Lecture notes on a computed binder for an HD superfamily hydrolase

The target is an HD superfamily hydrolase from Bacillota; the sequence shown may be one domain of it.

Target sequence: MKRVELLINDEFYTEYMRRNHEEELEPKFCQHDFQHHLNVARIAYILILEQNLLAYFVKESGLSGKLAGKEVIYAAGLLHDIGKWQEYRTGIDHASFGSRLAREILPRAHFNPLEIDLISRAVYEHRNIRQDMSFLGERLHRADNLSRVCRNCEYNEQCPKFKNKELTISNFEY

Starting binder, a minibinder of 66 residues: MVSLDELKKMNKDQIYAETRKFSLSQATIMFDAIDEAMKTADEDEFDKLFLVKYVLMKAYLEKKRQ

In silico complex, binder last:
Amino acid sequence: MKRVELLINDEFYTEYMRRNHEEELEPKFCQHDFQHHLNVARIAYILILEQNLLAYFVKESGLSGKLAGKEVIYAAGLLHDIGKWQEYRTGIDHASFGSRLAREILPRAHFNPLEIDLISRAVYEHRNIRQDMSFLGERLHRADNLSRVCRNCEYNEQCPKFKNKELTISNFEY
Amino acid sequence: MVSLDELKKMNKDQIYAETRKFSLSQATIMFDAIDEAMKTADEDEFDKLFLVKYVLMKAYLEKKRQ
Repeated sequence: MKRVELLINDEFYTEYMRRNHEEELEPKFCQHDFQHHLNVARIAYILILEQNLLAYFVKESGLSGKLAGKEVIYAAGLLHDIGKWQEYRTGIDHASFGSRLAREILPRAHFNPLEIDLISRAVYEHRNIRQDMSFLGERLHRADNLSRVCRNCEYNEQCPKFKNKELTISNFEY
Repeated sequence: MVSLDELKKMNKDQIYAETRKFSLSQATIMFDAIDEAMKTADEDEFDKLFLVKYVLMKAYLEKKRQ
């Protein structure tokens, strides 16, 4: 995945990830580090493969092939929380702000306008849940929840998602 | 250092020309000013602030590499 390599080595991407880390030095909840982003990307891809829907996604989205489909899915996961540091500073929703940051980063990694629209929409939707979610947005949201490792988290009793039973201690599905 | 109000009136190239002169500490002060303004920005104001912030980030990262 050459375009995904360009994305994760982009100087804006790395700086935004560094700023996420700085805002989370004293976390009370799950950290949004690179490993989290990578886990979400992998789980989103696995969900699509398990459903046998990669070819459908490629065709319905007008993507050039399965490699482009894989790169789009991975880019969405790797970018989904890129705006989190900004939310800590301004209160602006990280999915909304991150969707806009994604549009500025993705051209440098050679994603085309169609691919950028798919990715930025999915990033927006991963925290803005609705009935008409895009194919990628829905799977990105599910992958985000499934990626969380609550087994040894010291903040489980304080976590709203854990208290609301949206997350569980034993998540070994991915 | 030019003010945030002045930068918001500039195009991308003008913003870059001014922000590349900033020290790392001046850039940090400007980031803080932009972030404060973003908390209450409407759509038009947000678009201007986002452009300034993005160009400032470019200039900032270039200076950090030196």

Structures and outcomes alike are computed, not measured: each change was judged in silico, from how well a model rated the resulting interface.

The first candidate carried three substitutions in the binder: F to W at position 31, D to Y at position 47 and F to Y at position 50. It was predicted to bind far worse than the starting design, which remained the running best. In that design F31, on helix 3, made only slight contact with the target's R19. On helix 4, D47 formed a salt bridge with the target's R100, and F50 packed against F97, R100, L101 and E104. The model could not place the new side chains reliably, so their contacts cannot be read. Losing the negative charge opposite R100 may have contributed, but the three changes cannot be separated.

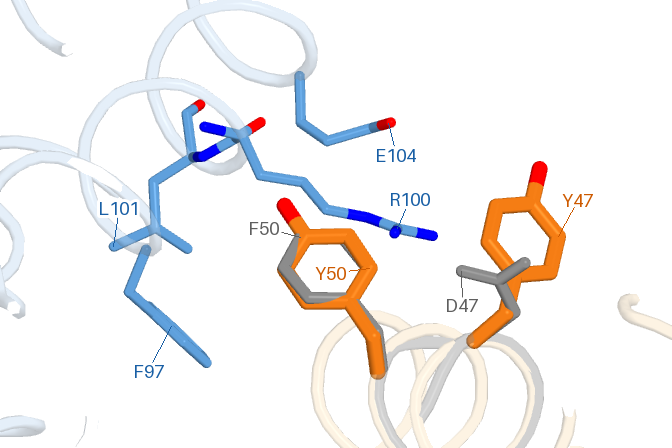
Close-up of F to Y at position 50 and D to Y at position 47, laid onto the earlier design's pose, with the old side chains in gray, the new ones in orange and the target's F97, R100, L101 and E104 in blue. In every panel, a dashed line is a polar contact in that particular model; the text goes by what most predictions agree on, which may be fewer bonds.

Next came F to R at position 46, L to P at position 61 and K to M at position 64, all on helix 4. Predicted binding was far weaker than for the running best, which stayed unchanged. F46 had packed on the target's I92, F97 and R100, and L61 on E11, F12 and E15. K64 had paired with E15, though it also sat near the like charge of R18. No trustworthy placement came out for the variant. One likely problem is that proline disrupts helices, and another is that R46 would bring a positive charge close to R100; the trial does not say which mattered more.

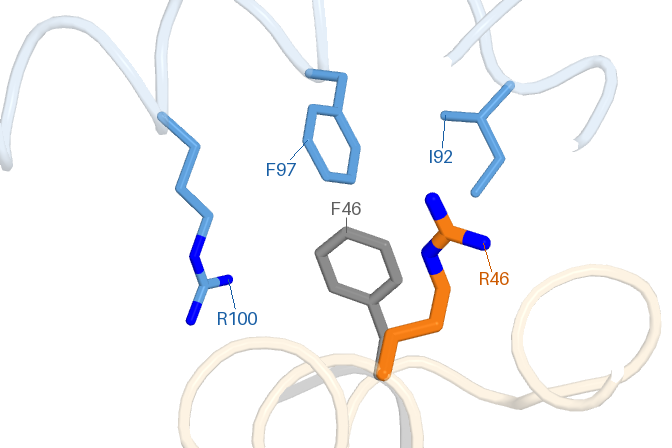
Close-up of F to R at position 46, laid onto the earlier design's pose, with the target's I92, F97 and R100.

A single substitution followed: D to T at position 35, on helix 3. This candidate scored far below the running best. D35 had formed a salt bridge with the target's R89 and packed against T90. Threonine has no charge, so the attraction to R89 was probably lost, and here no other change shares the blame. The model was not sure where the altered binder would sit.

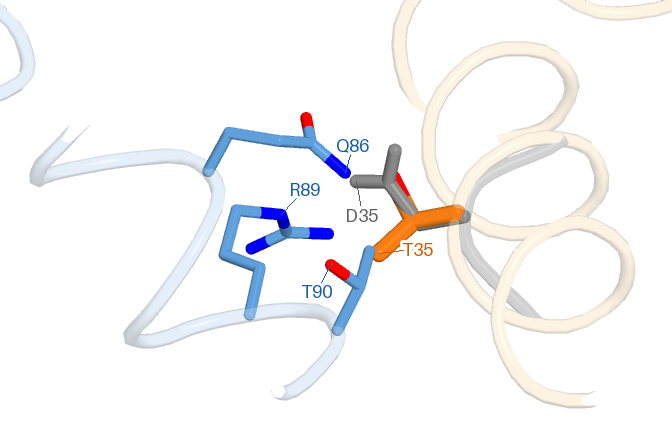
Close-up of D to T at position 35, laid onto the earlier design's pose, with the target's Q86, R89 and T90.

Then L became V at position 61, on helix 4, again as a lone substitution. It was computed to be strongly unfavorable, and the running best was kept. The leucine had rested on the target's E11, F12 and E15. Valine is also greasy but is smaller, so it probably filled this spot less well. That is a modest change to set against so large a predicted loss, and with no dependable pose the contacts cannot settle the matter.

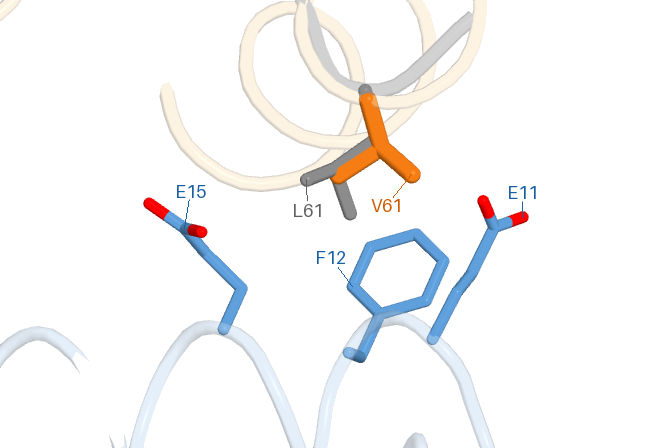
Close-up of L to V at position 61, laid onto the earlier design's pose, with the target's E11, F12 and E15.

At position 39, on helix 3, K was replaced by T. The candidate was predicted to bind far worse than the running best. K39 had lain against the target's T90, using its long side chain. Threonine is much shorter and probably could not cover T90 in the same way. The prediction offered no firm position for the new residue.

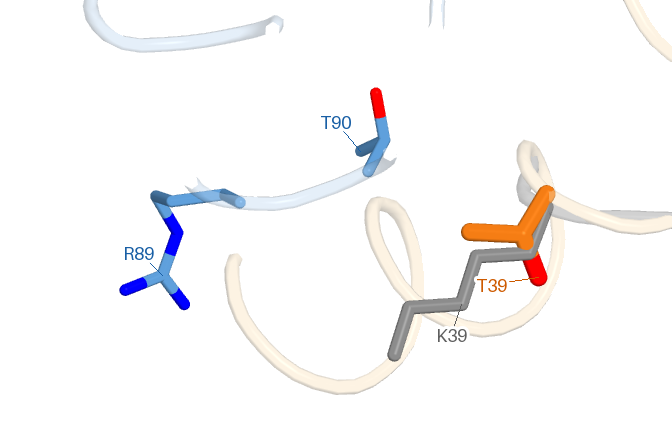
Close-up of K to T at position 39, laid onto the earlier design's pose, with the target's R89 and T90.

The next candidate combined D to G at position 32, K to Y at position 39 and R to E at position 65. It scored far below the running best. D32, on helix 3, had been paired by charge with the target's R89, K39 had covered T90, and R65, on helix 4, had formed a salt bridge with E11. Putting glutamate at position 65 sets a negative charge facing a negative residue, which plausibly turned attraction into repulsion. The other two changes may have hurt as well, and the binder could not be placed with confidence.

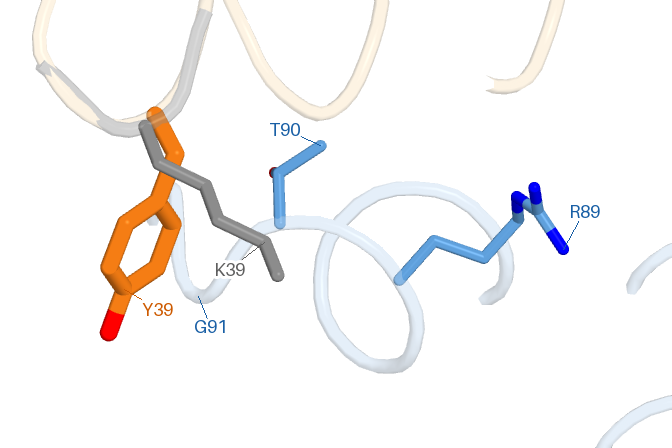
Close-up of K to Y at position 39, laid onto the earlier design's pose, with the target's R89, T90 and G91.

F to A at position 31, on helix 3, was tried alone. Predicted binding was again far weaker than the running best's. F31 had only grazed the target's R19, so the contacts do not explain a loss of this size. The model also lost its certainty about how the binder sits, which leaves the cause open.

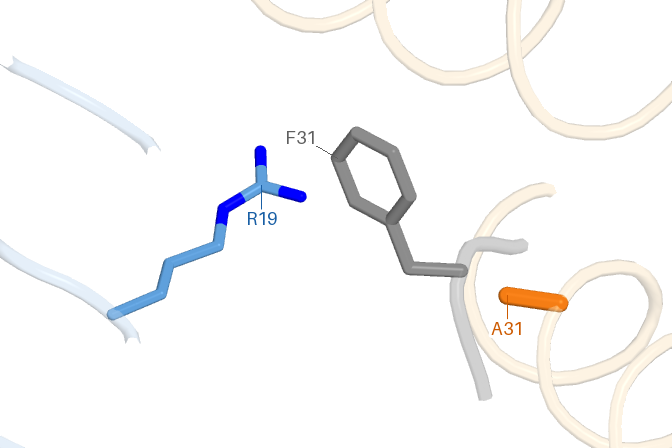
Close-up of F to A at position 31, with the target's R19.

Another lone substitution was R to Y at position 65, near the end of helix 4. It was computed to be highly unfavorable, so arginine stayed in the running best. R65 had formed a salt bridge with the target's E11. Tyrosine is large but uncharged, and the likely cost was the loss of that charge pairing. No reliable pose was available to show what the ring did instead.

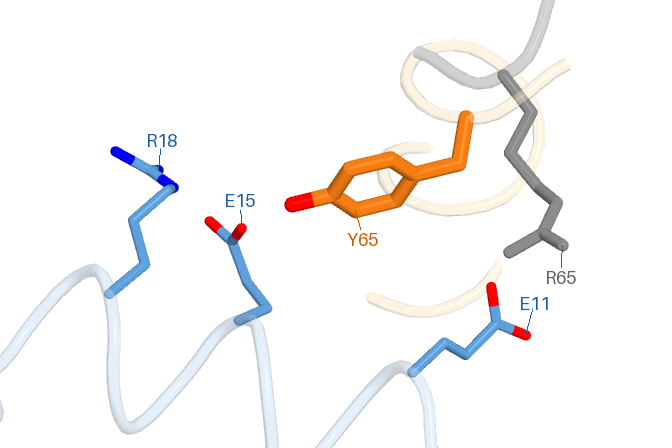
Close-up of R to Y at position 65, laid onto the earlier design's pose, with the target's E11, E15 and R18.

Three helix 4 substitutions were then made together: D to A at position 47, Y to K at position 54 and R to K at position 65. The candidate was predicted to bind far worse than the running best. D47 had paired with the target's R100 and R65 with E11, while Y54 had packed on F12 and E104 and hydrogen-bonded to R108. Alanine cannot replace the charge of D47, which may account for part of the loss. Lysine at 65 keeps the positive charge, so that change is harder to blame. The placement was too uncertain to divide the effect.

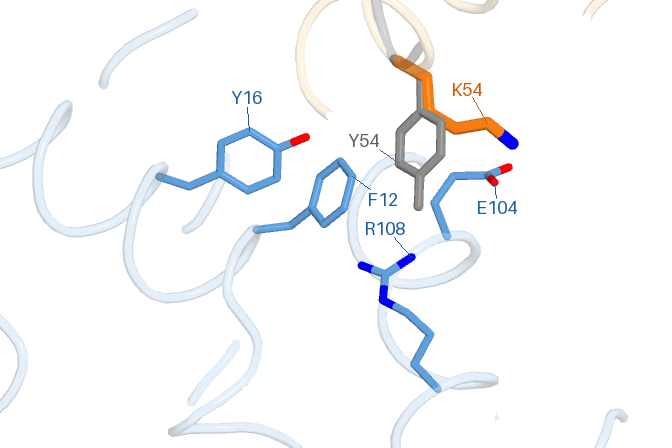
Close-up of Y to K at position 54, laid onto the earlier design's pose, with the target's F12, Y16, E104 and R108.

Position 65 was changed once more, this time from R to M and alone. The result scored far below the running best. Methionine is long and flexible but has no charge, so it could not have kept the salt bridge to the target's E11. As with tyrosine, the missing positive charge is the simplest explanation, although the modelled pose was again unreliable.

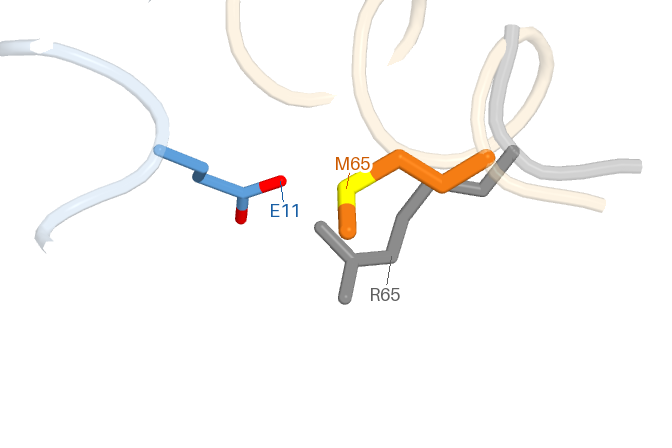
Close-up of R to M at position 65, laid onto the earlier design's pose, with the target's E11.

Y to N at position 54, on helix 4, was also tested alone. It was predicted to bind better than the running best and took its place, so N54 was carried forward. The tyrosine's packing on the target's F12 and its hydrogen bond to R108 were gone. In their place N54 hydrogen-bonded to E104 and still packed against it. Nearby, the binder's M38 now reached I92 and K53 reached F97. A smaller polar residue may suit the spot beside E104, and may have let its neighbors settle closer.

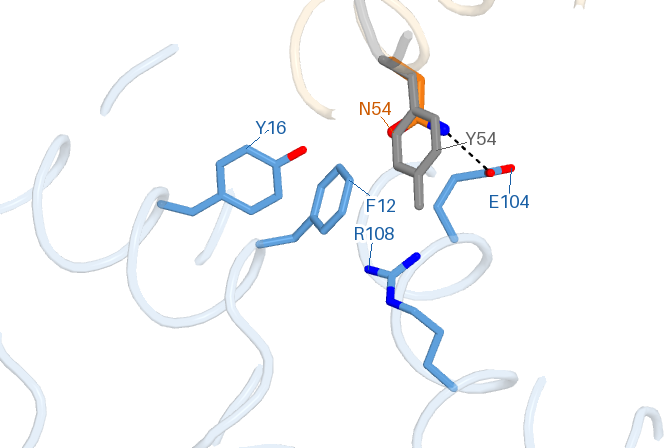
Close-up of Y to N at position 54, with the target's F12, Y16, E104 and R108.

On this new background came D to T at position 32, K to Q at position 53 and K to Q at position 58. Predicted binding was far weaker than the running best's. D32 had been bridged to the target's R89. K53 had packed on W85 and F97 and hydrogen-bonded to Q86, and K58 had packed on F12. All three substitutions removed a charge, and the loss opposite R89 is one plausible cause. With no settled pose, none of them can be singled out.

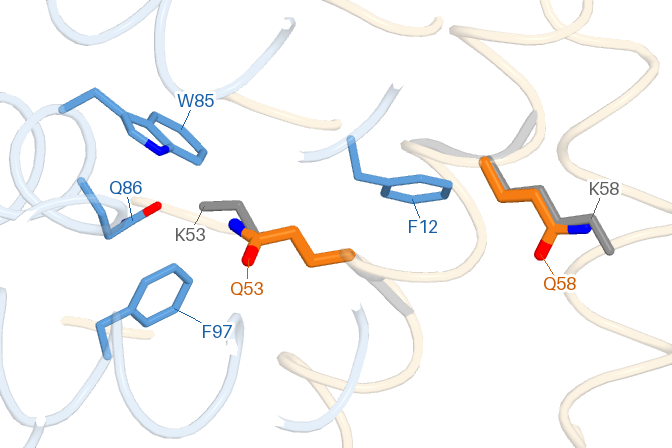
Close-up of K to Q at positions 53 and 58, laid onto the earlier design's pose, with the target's F12, W85, Q86 and F97.

D to N at position 32, K to R at position 39 and F to Y at position 46 made up the following candidate. It was computed to be strongly unfavorable, and N54 remained the only change in the running best. Asparagine resembles aspartate in size but lacks its charge, which probably weakened the pairing with the target's R89. Tyrosine at 46 would also bring a hydroxyl to a site where phenylalanine had packed on I92, F97 and R100. The contributions cannot be told apart, since the model did not commit to a position.

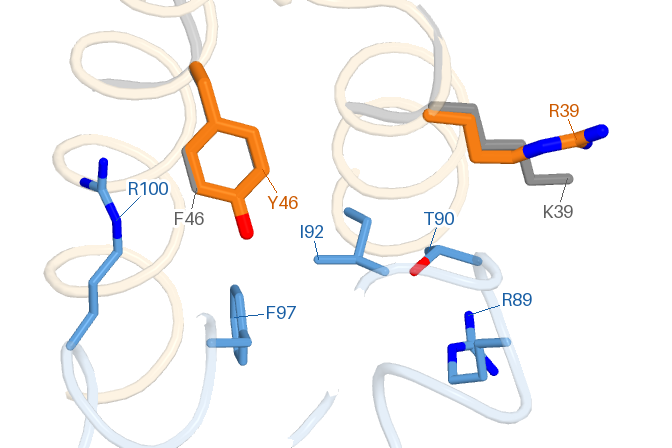
Close-up of F to Y at position 46 and K to R at position 39, laid onto the earlier design's pose, with the target's R89, T90, I92, F97 and R100.

A to S at position 27, on helix 3, was a lone and small substitution. It scored about level with the running best, so it was not adopted. Neither alanine nor serine had a lasting contact with the target. Elsewhere, M57 gained packing on E15 while K53 lost its packing on F97. A small change away from the interface would be expected to matter little.

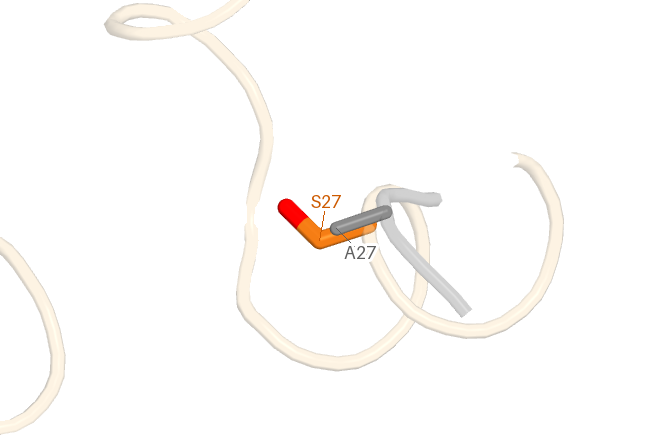
Close-up of A to S at position 27, where no target residue is close enough to be drawn.

Next, D to Y at position 47, M to L at position 57 and R to E at position 65 were combined on helix 4. This candidate was predicted to bind far worse than the running best. Two charge pairings were at stake, D47 with the target's R100 and R65 with E11, and the second was replaced by like charges. That is the likeliest source of trouble. M57 had packed on F12, Y16 and R19, but the effect of leucine there is hidden by the other changes and by the uncertain pose.

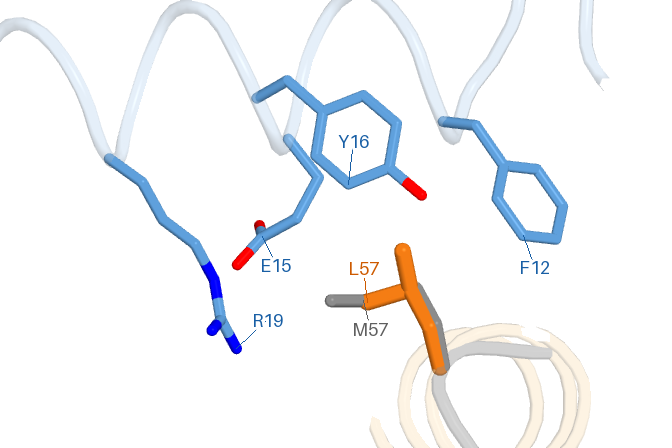
Close-up of M to L at position 57, laid onto the earlier design's pose, with the target's F12, E15, Y16 and R19.

F to Y at position 50, seen earlier in a group, was now made alone. Predicted binding was far weaker than that of the running best. F50 had packed on the target's F97, R100, L101 and E104. Tyrosine keeps the ring and adds a hydroxyl, which perhaps fitted poorly at a spot that phenylalanine filled. The binder's placement was no longer dependable, so this remains an inference.

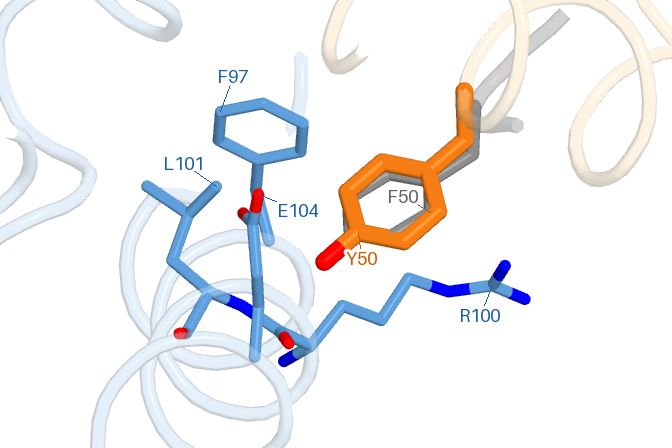
Close-up of F to Y at position 50, with the target's F97, R100, L101 and E104.

A to S at position 27, I to E at position 29 and K to Q at position 53 were then introduced together. The candidate was predicted to bind far better than the running best and replaced it, carrying all three forward along with N54. Positions 27 and 29, on helix 3, had no steady contact with the target before or after. Q53 kept the hydrogen bond to Q86 but gave up the packing on W85 and F97. D35 gained packing on R89 and M57 on E15, while D32 lost its salt bridge with R89 and M38 its packing on F97. These mixed contacts do not explain so large a gain. Serine at 27 had made little difference alone, so the improvement probably came from E29, Q53 or the combination.

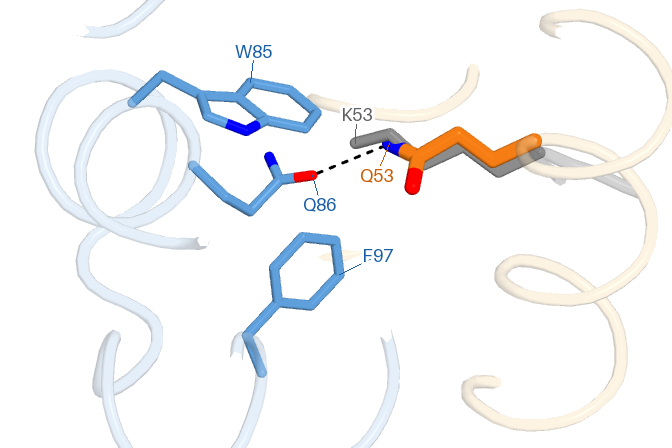
Close-up of K to Q at position 53, with the target's W85, Q86 and F97.

The next candidate joined K to Q at position 39, F to L at position 50 and R to Y at position 65. It scored far below the running best. Q39 still packed on the target's T90. L50 kept F97 and R100 but lost L101 and E104, and Y65 gave up the salt bridge with E11 for faint contact with E15 and R18. D35 also lost its packing on R89. The smaller side chain at 50 and the missing charge at 65 both probably weakened the interface, in shares that cannot be assigned.

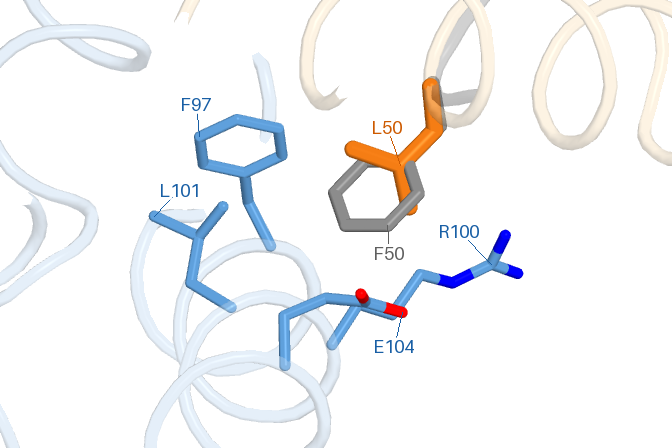
Close-up of F to L at position 50, with the target's F97, R100, L101 and E104.

The overall best was therefore the design with S27, E29, Q53 and N54, predicted to bind far better than the starting design.

Final binder: MVSLDELKKMNKDQIYAETRKFSLSQSTEMFDAIDEAMKTADEDEFDKLFLVQNVLMKAYLEKKRQ

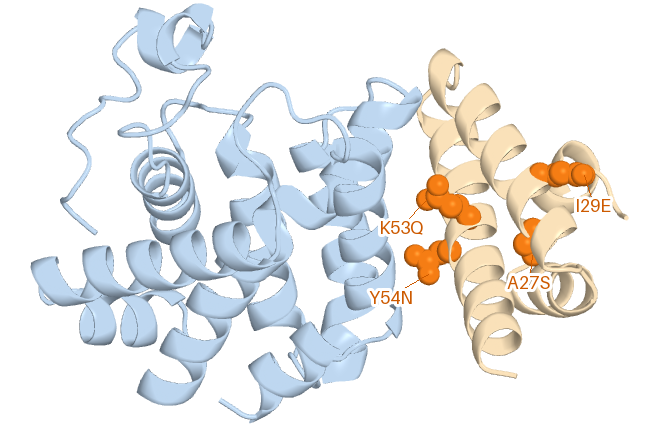
The whole final complex, with the target in pale blue, the binder in pale orange and the side chains that differ from the start as orange spheres.

What does this target seem to want? The predictions favor a greasy strip on the binder's helix 4. F46 and F50 cover the target's F97 and R100, while M57 and L61 cover F12 and E15. Phenylalanine at 50 and leucine at 61 have the clearest support, because even the close replacements Y50 and V61 were each predicted to be far worse alone. The case for F46 and M57 is weaker, since their replacements were tried only in company.

Around that strip, the predictions favor charges that oppose the target's own. D35 facing R89 and R65 facing E11 are supported by single substitutions. D47 facing R100 looks sensible but was never tested alone. D32 is less certain: changes there came only in failing groups, yet the best design lost its salt bridge to R89. K39 is best kept over T90, where threonine alone was predicted to be far worse.

Beside E104, a modest polar residue, N54, was favored over tyrosine. Q53 is acceptable in the best design, though its own effect is unresolved. The things to avoid are uncharged residues at 35 and 65, smaller or more polar substitutes in the greasy strip, and alanine at 31, even though the contacts do not show why that last position matters.